The target, an acyl-CoA dehydrogenase from Actinomycetota or possibly one domain of it: MTLTELQPEPVELLGAACSRATSLIGPDLAALVSARITATLSGVPSTLDGDGLDDRDRDCLALVDQMLIDVASVSDATVASAARHFDSGGLSDFVTATYVTEARIRLGIAADLLLGGMA

The starting antibody Fv: VH: EVQLVESGGGLVQPGGSLRLSCAASGFGGNYVTMHWVRQAPGKGLEWVASIFLNNNATSYADSVKGRFTISADTSKNTAYLQMNSLRAEDTAVYYCARTERIFSSDGSRLRYRTRLYWGQGTLVTVSS VL: DIQMTQSPSSLSASVGDRVTITCRASQSISKYLAWYQQKPGKAPKLLIYSASTLQSGVPSRFSGSRSGTDFTLTISSLQPEDFATYYCQQYYSTKYTFGQGTKVEIK

The two are predicted to dock like this:
């Protein structure tokens, strides 16, 4: 049985939270964050200076990377570099969307390894 | 051959409802956004709504929020626009558009590419 | 919402002319601006994204630039097929907005 079949309400609420949080940062940033977290958690190496990334993308991904490794050690410089691309409240939207997305991706990985998959 | 085909346009009275469909074929990719963009006769382009297919995150123009709903059925590669409480100012050609985001790694660098596709449009006329 | 103010609303030009179209954002949008070309009865065609990156298959006579919140589309030598309406569009925010359009007509 899939996790959705075993836990339909928690999975639905996590999906709704993820959808709501990512709508605050838009689909472009949401896609970028999802791809980066998926690659990192799947052990696929990449750098921040990839083709097709602009300054906002690189600064935001640098913050995502540090949040995944050790959020307590995120430097003021990394936060400031990402924050300059947002208006008031935009950084908190981005941080929230990042963590909700991470939770959903980690849950999917765990469901694939331990259960019959996510859905 | 990459294609977007809109359908569901037509004549409808004010206050009525209409559902547009956008069928996609020939596409691949894991990070897709579908859009509706409209153009009133003789006027410029106006973005209407978007849906990020990976998690169904949506956004709407203020002019349609609460009246229009964008949705998608990924198993059919189709996006929809449910239009309720239609007004004369909603009269336009409605274009479907698709943004594909492609990420790849060569072991050291992340390659990010964006491809954008448009359908040919479907006409919605709101008139008595 | 982010307002995109495009100018001029129309212009007349001859084949071979250098044409410049300007788009101003009401707030910072970083580089997240696209330029589109639209001919009558056709869907818009993407020319430039990320302010200055030329879309594949678009002639090199098209270029884009940014100075702060001011964005410019330049056609270095206008060709007969370039008579069309041009739109800028920001995709920085979750609510995309287009400029009003610039119609480029034959003189």
């Amino acid at each position: 049985m899939t996790l959705t079949e075993l836990q339909p309400e928690p999975v639905e609420l996590l999906g709704a939270a993820c959808s709501r949080a990512t709508s605050l940062i838009g689909p472009d940033l949401a896609a970028l964050v999802s791809a980066r977290i998926t690659a990192t958690l799947s052990g696929v190496p990449s750098t921040l200076d990839g083709d097709g990334l602009d300054d906002r993308d690189r600064d935001c991904l640098a913050l995502v990377d540090q949040m995944l490794i050790d959020v307590a050690s995120v430097s003021d410089a990394t936060v400031a570099s990402a924050a300059r691309h947002f208006d008031s409240g935009g950084l908190s939207d981005f941080v929230t969307a990042t963590y909700v997305t991470e939770a959903r991706i980690r849950l999917g990985i765990a469901a694939d390894l331990l259960l019959g998959g996510m859905a | 051959e990459v294609q977007l085909v809109e359908s569901g346009g037509g004549l409808v009275q004010p206050g009525g409802s209409l559902r547009l469909s956008c069928a996609a074929s020939g596409f691949g990719g894991n990070y897709v956004t579908m859009h509706w963009v409209r153009q009133a006769p003789g006027k410029g382009l106006e973005w209407v709504a978007s849906i990020f297919l990976n998690n169904n995150a949506t956004s709407y123009a203020d002019s349609v929020k609460g009246r229009f709903t964008i949705s998608a059925d990924t198993s059919k590669n189709t996006a929809y626009l449910q239009m309720n409480s239609l007004r004369a100012e909603d009269t336009a050609v409605y274009y479907c558009a698709r943004t594909e985001r492609i990420f790849s790694s060569d072991g050291s660098r992340l390659r990010y590419r964006t491809r954008l596709y448009w359908g040919q449009g479907t006409l919605v006329t709101v008139s008595s | 919402d982010i307002q995109m103010t495009q100018s001029p609303s129309s212009l007349s030009a001859s084949v071979g002319d250098r044409v410049t179209i300007t788009c101003r954002a009401s707030q910072s949008i970083s580089k997240y601006l696209a330029w589109y070309q639209q001919k009558p009865g056709k869907a818009p065609k993407l020319l430039i994204y990320s302010a200055s990156t030329l879309q594949s298959g678009v002639p090199s006579r098209f270029s884009g630039s940014r100075s702060g919140t001011d964005f410019t589309l330049t056609i270095s030598s206008l060709q007969p097929e370039d008579f069309a309406t041009y739109y800028c569009q920001q995709y920085y925010s979750t609510k995309y907005t287009f400029g009003q359009g610039t119609k480029v007509e034959i003189k």

The site comprises helical residues from C18 to T38, a loop from S46 to D54 and neighbouring R56, D57, H85 and R104. It combines nonpolar surface (P27, A31, L32, A35, L53) with several aspartates. Antibody residues are marked VH or VL, all others are the target's, and numbering is sequential along each chain. All structures and binding outcomes here are computed, not measured.

The first candidate carries VL S30D, at a CDR-L1 serine with no steady target contact. This variant is predicted to be a weaker binder than the parent sequence. It has no reliable pose, and the contacts do not explain the decline.

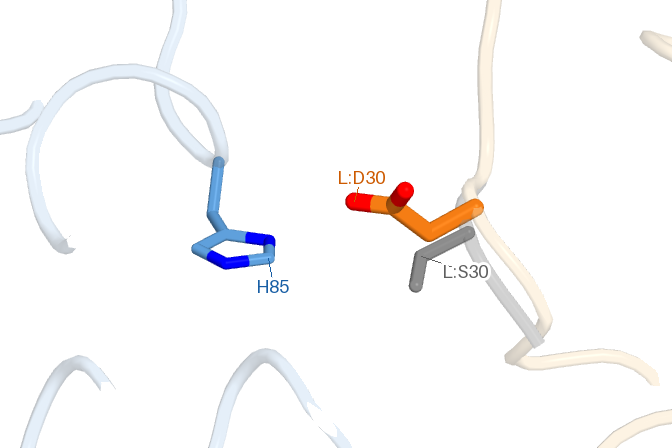
VL S30D near target H85, overlaid on the parent pose, with the old side chain gray, the new one orange and target residues blue. Here and below, any dashes link polar atoms that lie close in one sampled model; only those that persist from model to model count as bonds in the text.

VH Y31S replaces a CDR-H1 tyrosine lying against A31, S34 and A35. Per the model, binding moves sharply downward. No convincing pose emerges, probably because serine is too small to cover this helical surface.

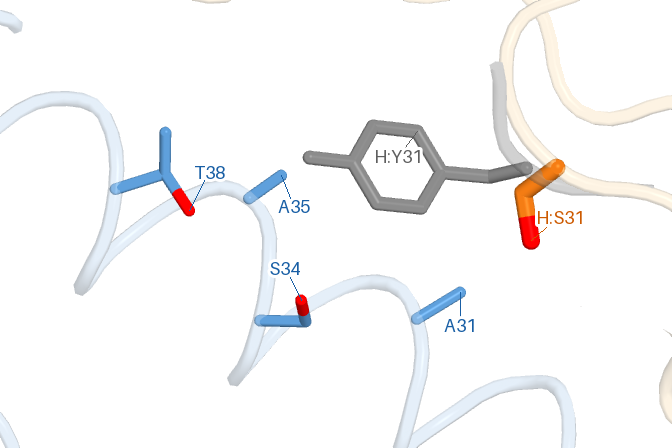
VH Y31S with target A31, S34, A35 and T38.

The next candidate pairs VL Y32E with VL Y92Q. VL Y32 rests on D54 and R56 and hydrogen-bonds to D57, while VL Y92 grazes R56, H85 and F86. The predicted verdict is much worsened binding. The complex cannot be placed with confidence. Glutamate beside two aspartates may be repelled, although neither change is tested alone.

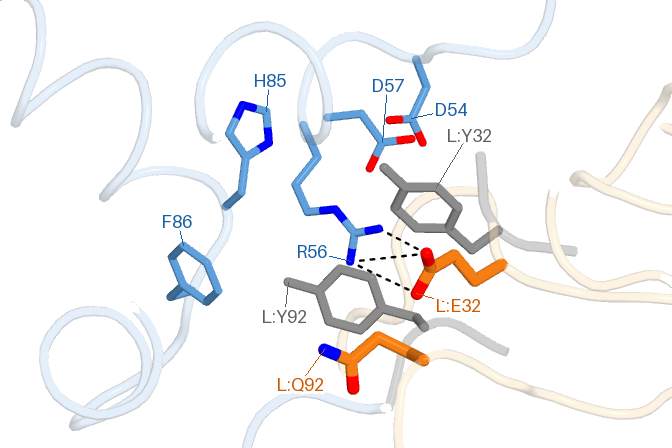
VL Y32E and VL Y92Q with target D54, R56, D57, H85 and F86.

VH N54E alters a CDR-H2 asparagine without a consistent partner. Introducing it gives a predicted improvement in binding, and the candidate becomes the parent sequence. The glutamate hydrogen-bonds to S34 and has a backbone-mediated hydrogen bond with R104, while VH F52 gains contact with T22. Its length and charge plausibly suit this polar edge.

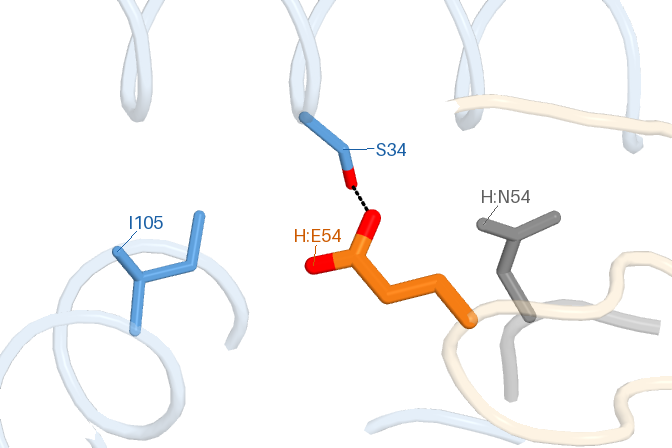
VH N54E with target S34 and I105.

VH N55D and VH R101I come together. VH N55 touches C18 and hydrogen-bonds to S19 and T22, and VH R101 now lies against A31 and L32. The variant is predicted to bind about as well as the parent sequence, which is retained. Aspartate preserves those hydrogen bonds and isoleucine meets D28 and A31, but VH E54 loses its bond to S34. The changes may be individually neutral or may offset each other.

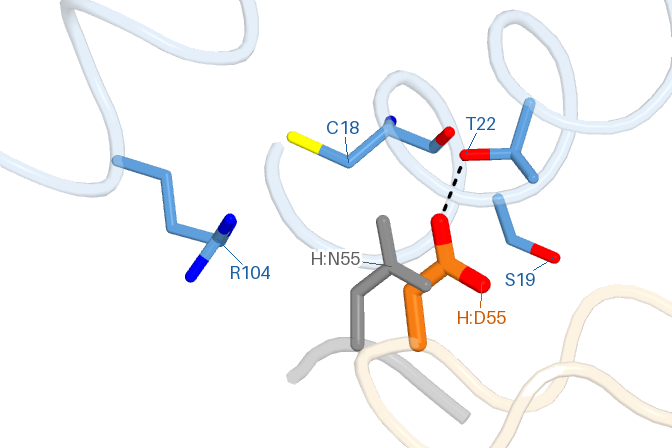
VH N55D with target C18, S19, T22 and R104.

VH R101W replaces the same arginine, alongside VH R109K at a residue skimming S46, T47 and D49. Modelled binding falls relative to the parent sequence. Tryptophan contacts D28 and A31 and lysine remains peripheral, while the VH F52 contact with T22 and the VH E54 bond to S34 disappear. The bulky ring may displace CDR-H2, though the lysine could also contribute.

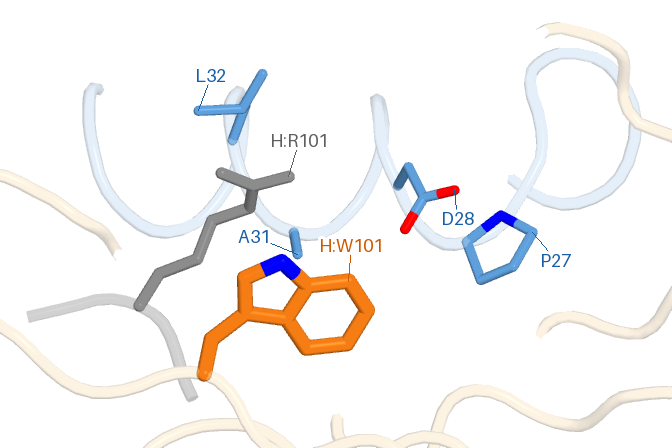
VH R101W with target P27, D28, A31 and L32.

Another candidate combines VH F52V, VH S108L and VL T94V. VH F52 covers T22, A30 and A31, whereas VH S108 only brushes P45 to T47 and VL T94 brushes S23 and G26. The computed verdict is far poorer binding. There is no dependable pose. Loss of the aromatic ring is a plausible cause, but cannot be separated from the other changes.

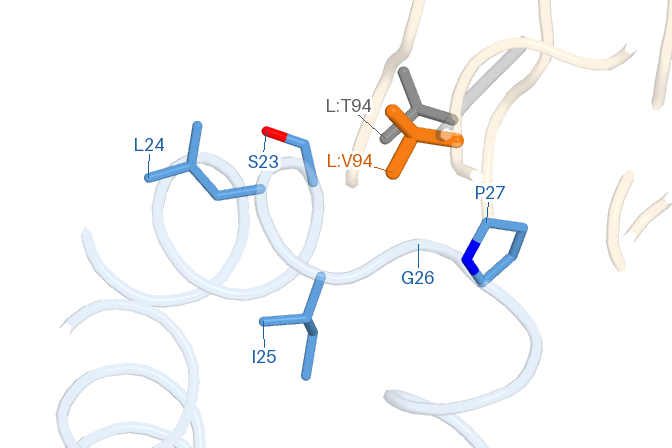
VL T94V with target S23 to P27.

VH F52Y revisits that phenylalanine, together with VH N56G, at a residue barely reaching S19, and VL T53S, at one without steady contact. Introducing them brings a large predicted gain in binding, and all three enter the parent sequence. Tyrosine lies on T22, P27 and A31, while the other two positions remain marginal. VH N55 gains packing against S19, VH A57 a backbone hydrogen bond to it, and VH S105 a hydrogen bond to S46, though VH E54 releases S34. Tyrosine may fit the helices better and glycine may relax the CDR-H2 turn, but their contributions are unresolved.

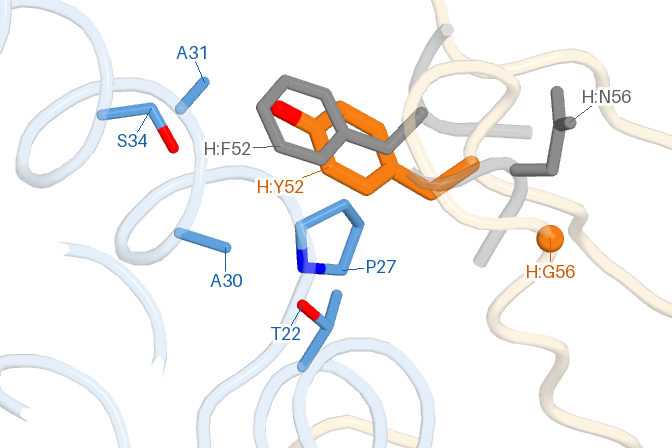
VH F52Y and VH N56G with target T22, P27, A30, A31 and S34.

VH R101I returns, now with VH Y112R. In this parent, VH R101 touches P27 and forms a salt bridge with D28, while VH Y112 nestles against L32, G52 and L53 and shares a backbone hydrogen bond with D51. The variant is predicted to be a much weaker binder. Isoleucine touches D28 but cannot pair with its charge. Arginine keeps the backbone bond and adds a salt bridge to D57, yet gives up the tyrosine's packing. That bridge, and another from VH E54 to R104, apparently cannot offset the losses.

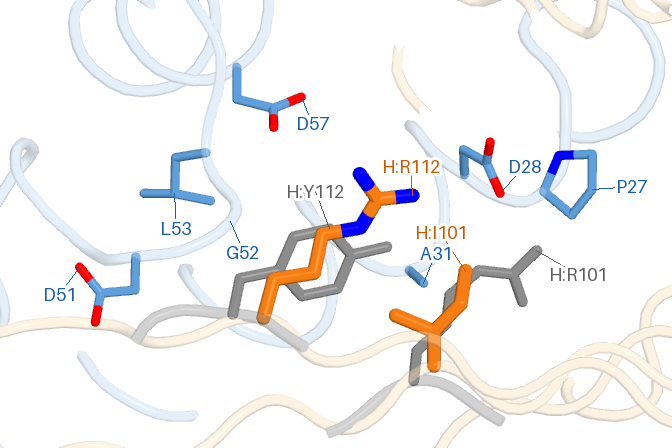
VH Y112R and VH R101I with target P27, D28, A31, D51, G52, L53 and D57.

VH Y52M and VH S105T replace the tyrosine over T22, P27 and A31 and the serine bonded to S46. Per the model, binding drops steeply. Methionine retains only P27, threonine loses the hydrogen bond, and CDR-H2 loosens its hold on S19, although VH R109 gains a salt bridge to D51. A flexible side chain probably replaces the flat ring poorly, but threonine may share the cost.

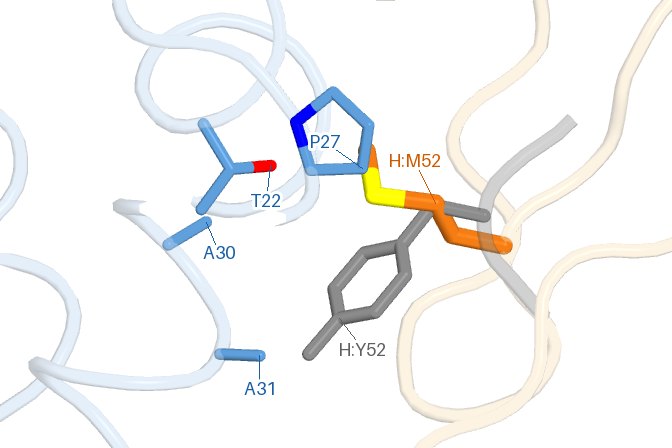
VH Y52M with target T22, P27, A30 and A31.

VH Y31F and VH Y112F remove the hydroxyls from the tyrosines on the A31 helix and beside L53, while VL Y92S shortens a residue grazing H85. The predicted verdict is greatly worsened binding. VH F31 keeps A31 and A35 but loses S34, VH F112 loses its packing and backbone bond, and VL S92 only skirts R56. The hydroxyls may help seat the rings, though no change is isolated.

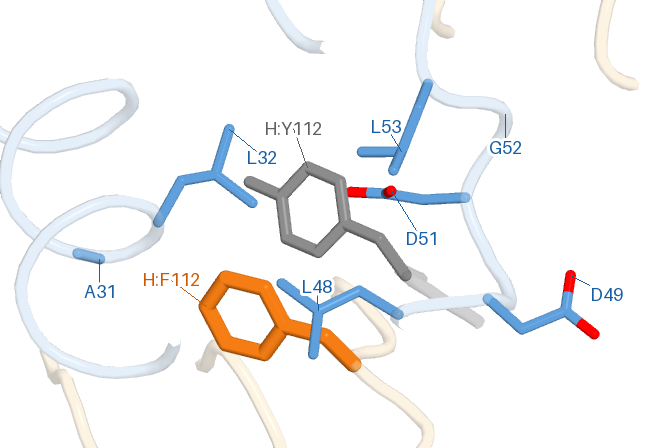
VH Y112F with target A31, L32, L48, D49 and D51 to L53.

VH N55D and VL S30D are then tried together. The asparagine hydrogen-bonds to C18, S19 and T22, and the serine still lacks a steady partner. Introducing the pair improves predicted binding, and both are carried forward. VH D55 sits against all three residues and keeps the T22 hydrogen bond, while VL D30 just reaches H85. The contacts do not clearly explain the gain. Since neither change appeared in an improved candidate earlier, their effect seems to depend on the surrounding sequence.

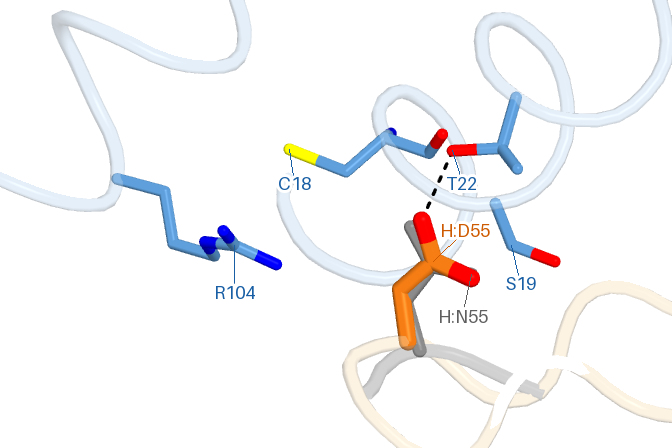
VH N55D with target C18, S19, T22 and R104.

VH Y52N alone replaces the ring spanning T22, P27 and A31. This variant is predicted to bind far more weakly than the parent sequence. No reliable pose is found. Together with the valine and methionine candidates, it suggests that this surface needs a broad aromatic side chain.

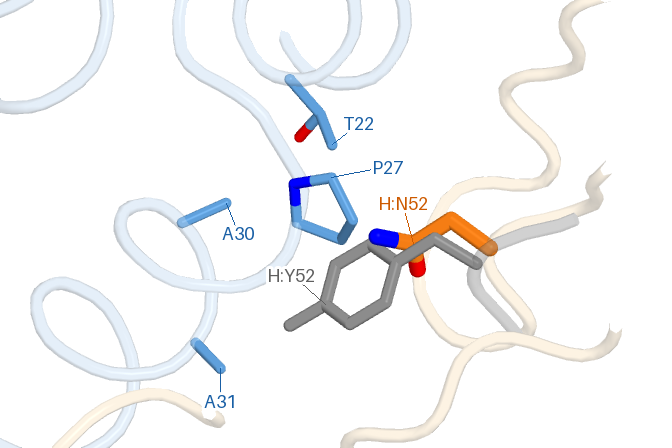
VH Y52N overlaid on the parent pose, with target T22, P27, A30 and A31.

VL Y96F changes a CDR-L3 tyrosine that now only grazes P27. Modelled binding moves strongly downward. The pose becomes uncertain, which so slight a contact does not explain. The hydroxyl bonded to D28 in the starting design and may still help organise this region.

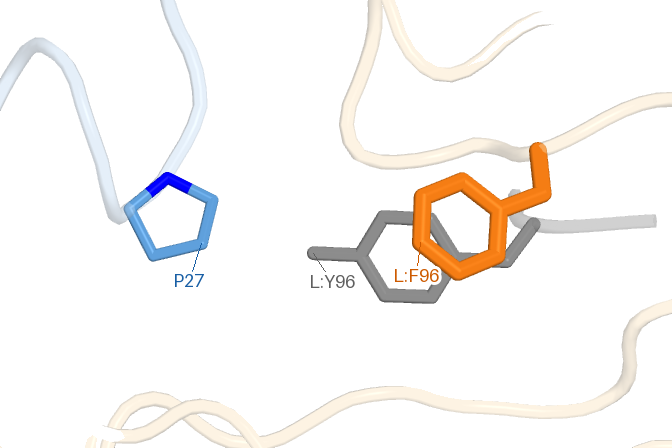
VL Y96F with target P27.

VL Y96N replaces the same tyrosine, together with VH L110S at a leucine that leans on L53 and pairs its backbone with T47. The computed verdict is much poorer binding. Asparagine makes no steady contact. Serine keeps the T47 bond and adds one to the P45 backbone but leaves L53, while VH S108 and VH R109 lose contacts along the target loop. Both the lost nonpolar packing and the missing tyrosine may matter.

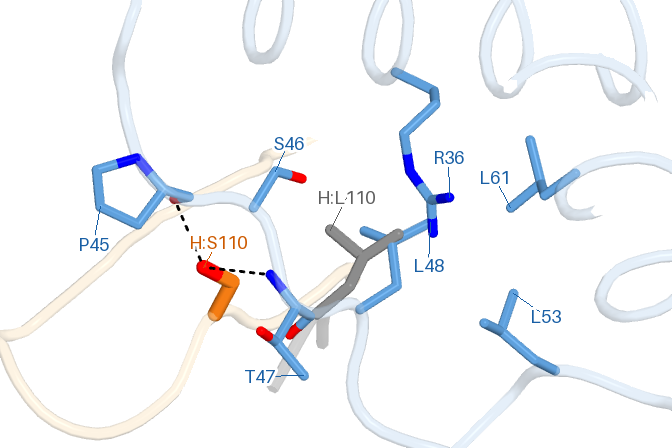
VH L110S with target R36, P45 to L48, L53 and L61.

VH N30T, VH E54N and VH Y112R change, respectively, a residue without steady contact, one now barely reaching R104, and the tyrosine against L32, G52 and L53. Introducing them produces a predicted decline in binding. The first two positions remain peripheral. Arginine bonds to the D51 and G52 backbone and again bridges to D57, but lies near the like-charged R56. As before, the lost ring packing is a likely, though not isolated, cause.

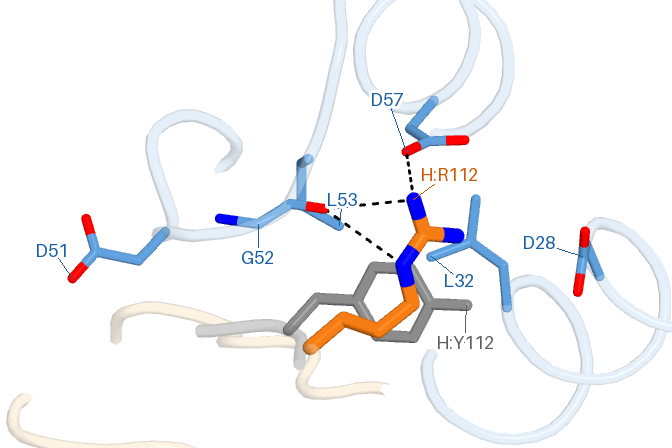
VH Y112R with target D28, L32, D51, G52, L53 and D57.

VH T33I, VH R109I and VL T94Y are combined. Both threonines lightly touch P27, with VL T94 also near S23 and G26, and the arginine lies along D49 and G50. The variant is predicted to be a far weaker binder than the parent sequence. It has no dependable pose. Crowding near P27 and loss of positive charge beside the acidic loop are both possible reasons.

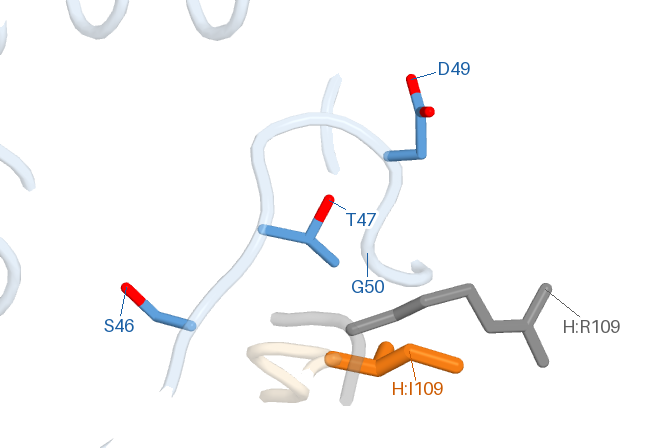
VH R109I with target S46, T47, D49 and G50.

The best design thus carries VH F52Y, VH N54E, VH N55D, VH N56G, VL S30D and VL T53S. It has a confidently modelled interface and is predicted to bind far better than the starting Fv.

Its sequence is: VH: EVQLVESGGGLVQPGGSLRLSCAASGFGGNYVTMHWVRQAPGKGLEWVASIYLEDGATSYADSVKGRFTISADTSKNTAYLQMNSLRAEDTAVYYCARTERIFSSDGSRLRYRTRLYWGQGTLVTVSS VL: DIQMTQSPSSLSASVGDRVTITCRASQSIDKYLAWYQQKPGKAPKLLIYSASSLQSGVPSRFSGSRSGTDFTLTISSLQPEDFATYYCQQYYSTKYTFGQGTKVEIK

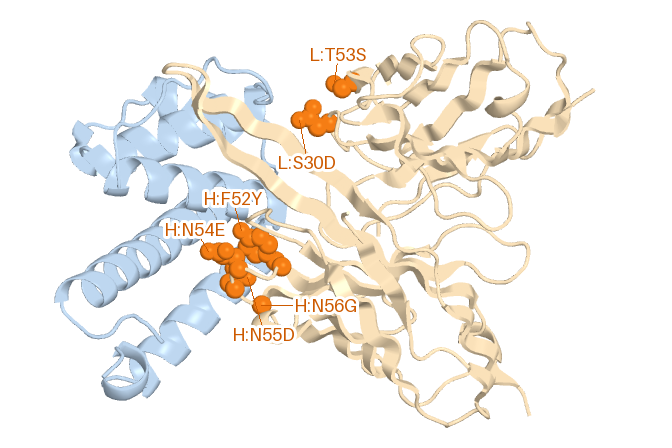
The final complex, with the target pale blue, the binder pale orange and side chains differing from the start as orange spheres.

The predictions favor aromatic cover of the helices, with VH Y52 over T22, P27 and A31, VH Y31 over A31, S34 and A35, and VH F103 against L32 and A35. They also favor a short hydrogen-bonding side chain at VH 55 for T22 and, less firmly, arginine at VH 101 for D28. The target loop is held by backbone bonds from VH S108, VH L110 and VH Y112, with the leucine and tyrosine covering L53. VL Y32 engages D54 and R56, and VL 96 prefers tyrosine despite little direct contact.

The predicted gains all involve CDR-H2 changes that preserve an aromatic ring at VH 52. The models argue against shrinking the interface aromatics, assuming that phenylalanine can stand in for tyrosine, or trading ring packing for an extra salt bridge.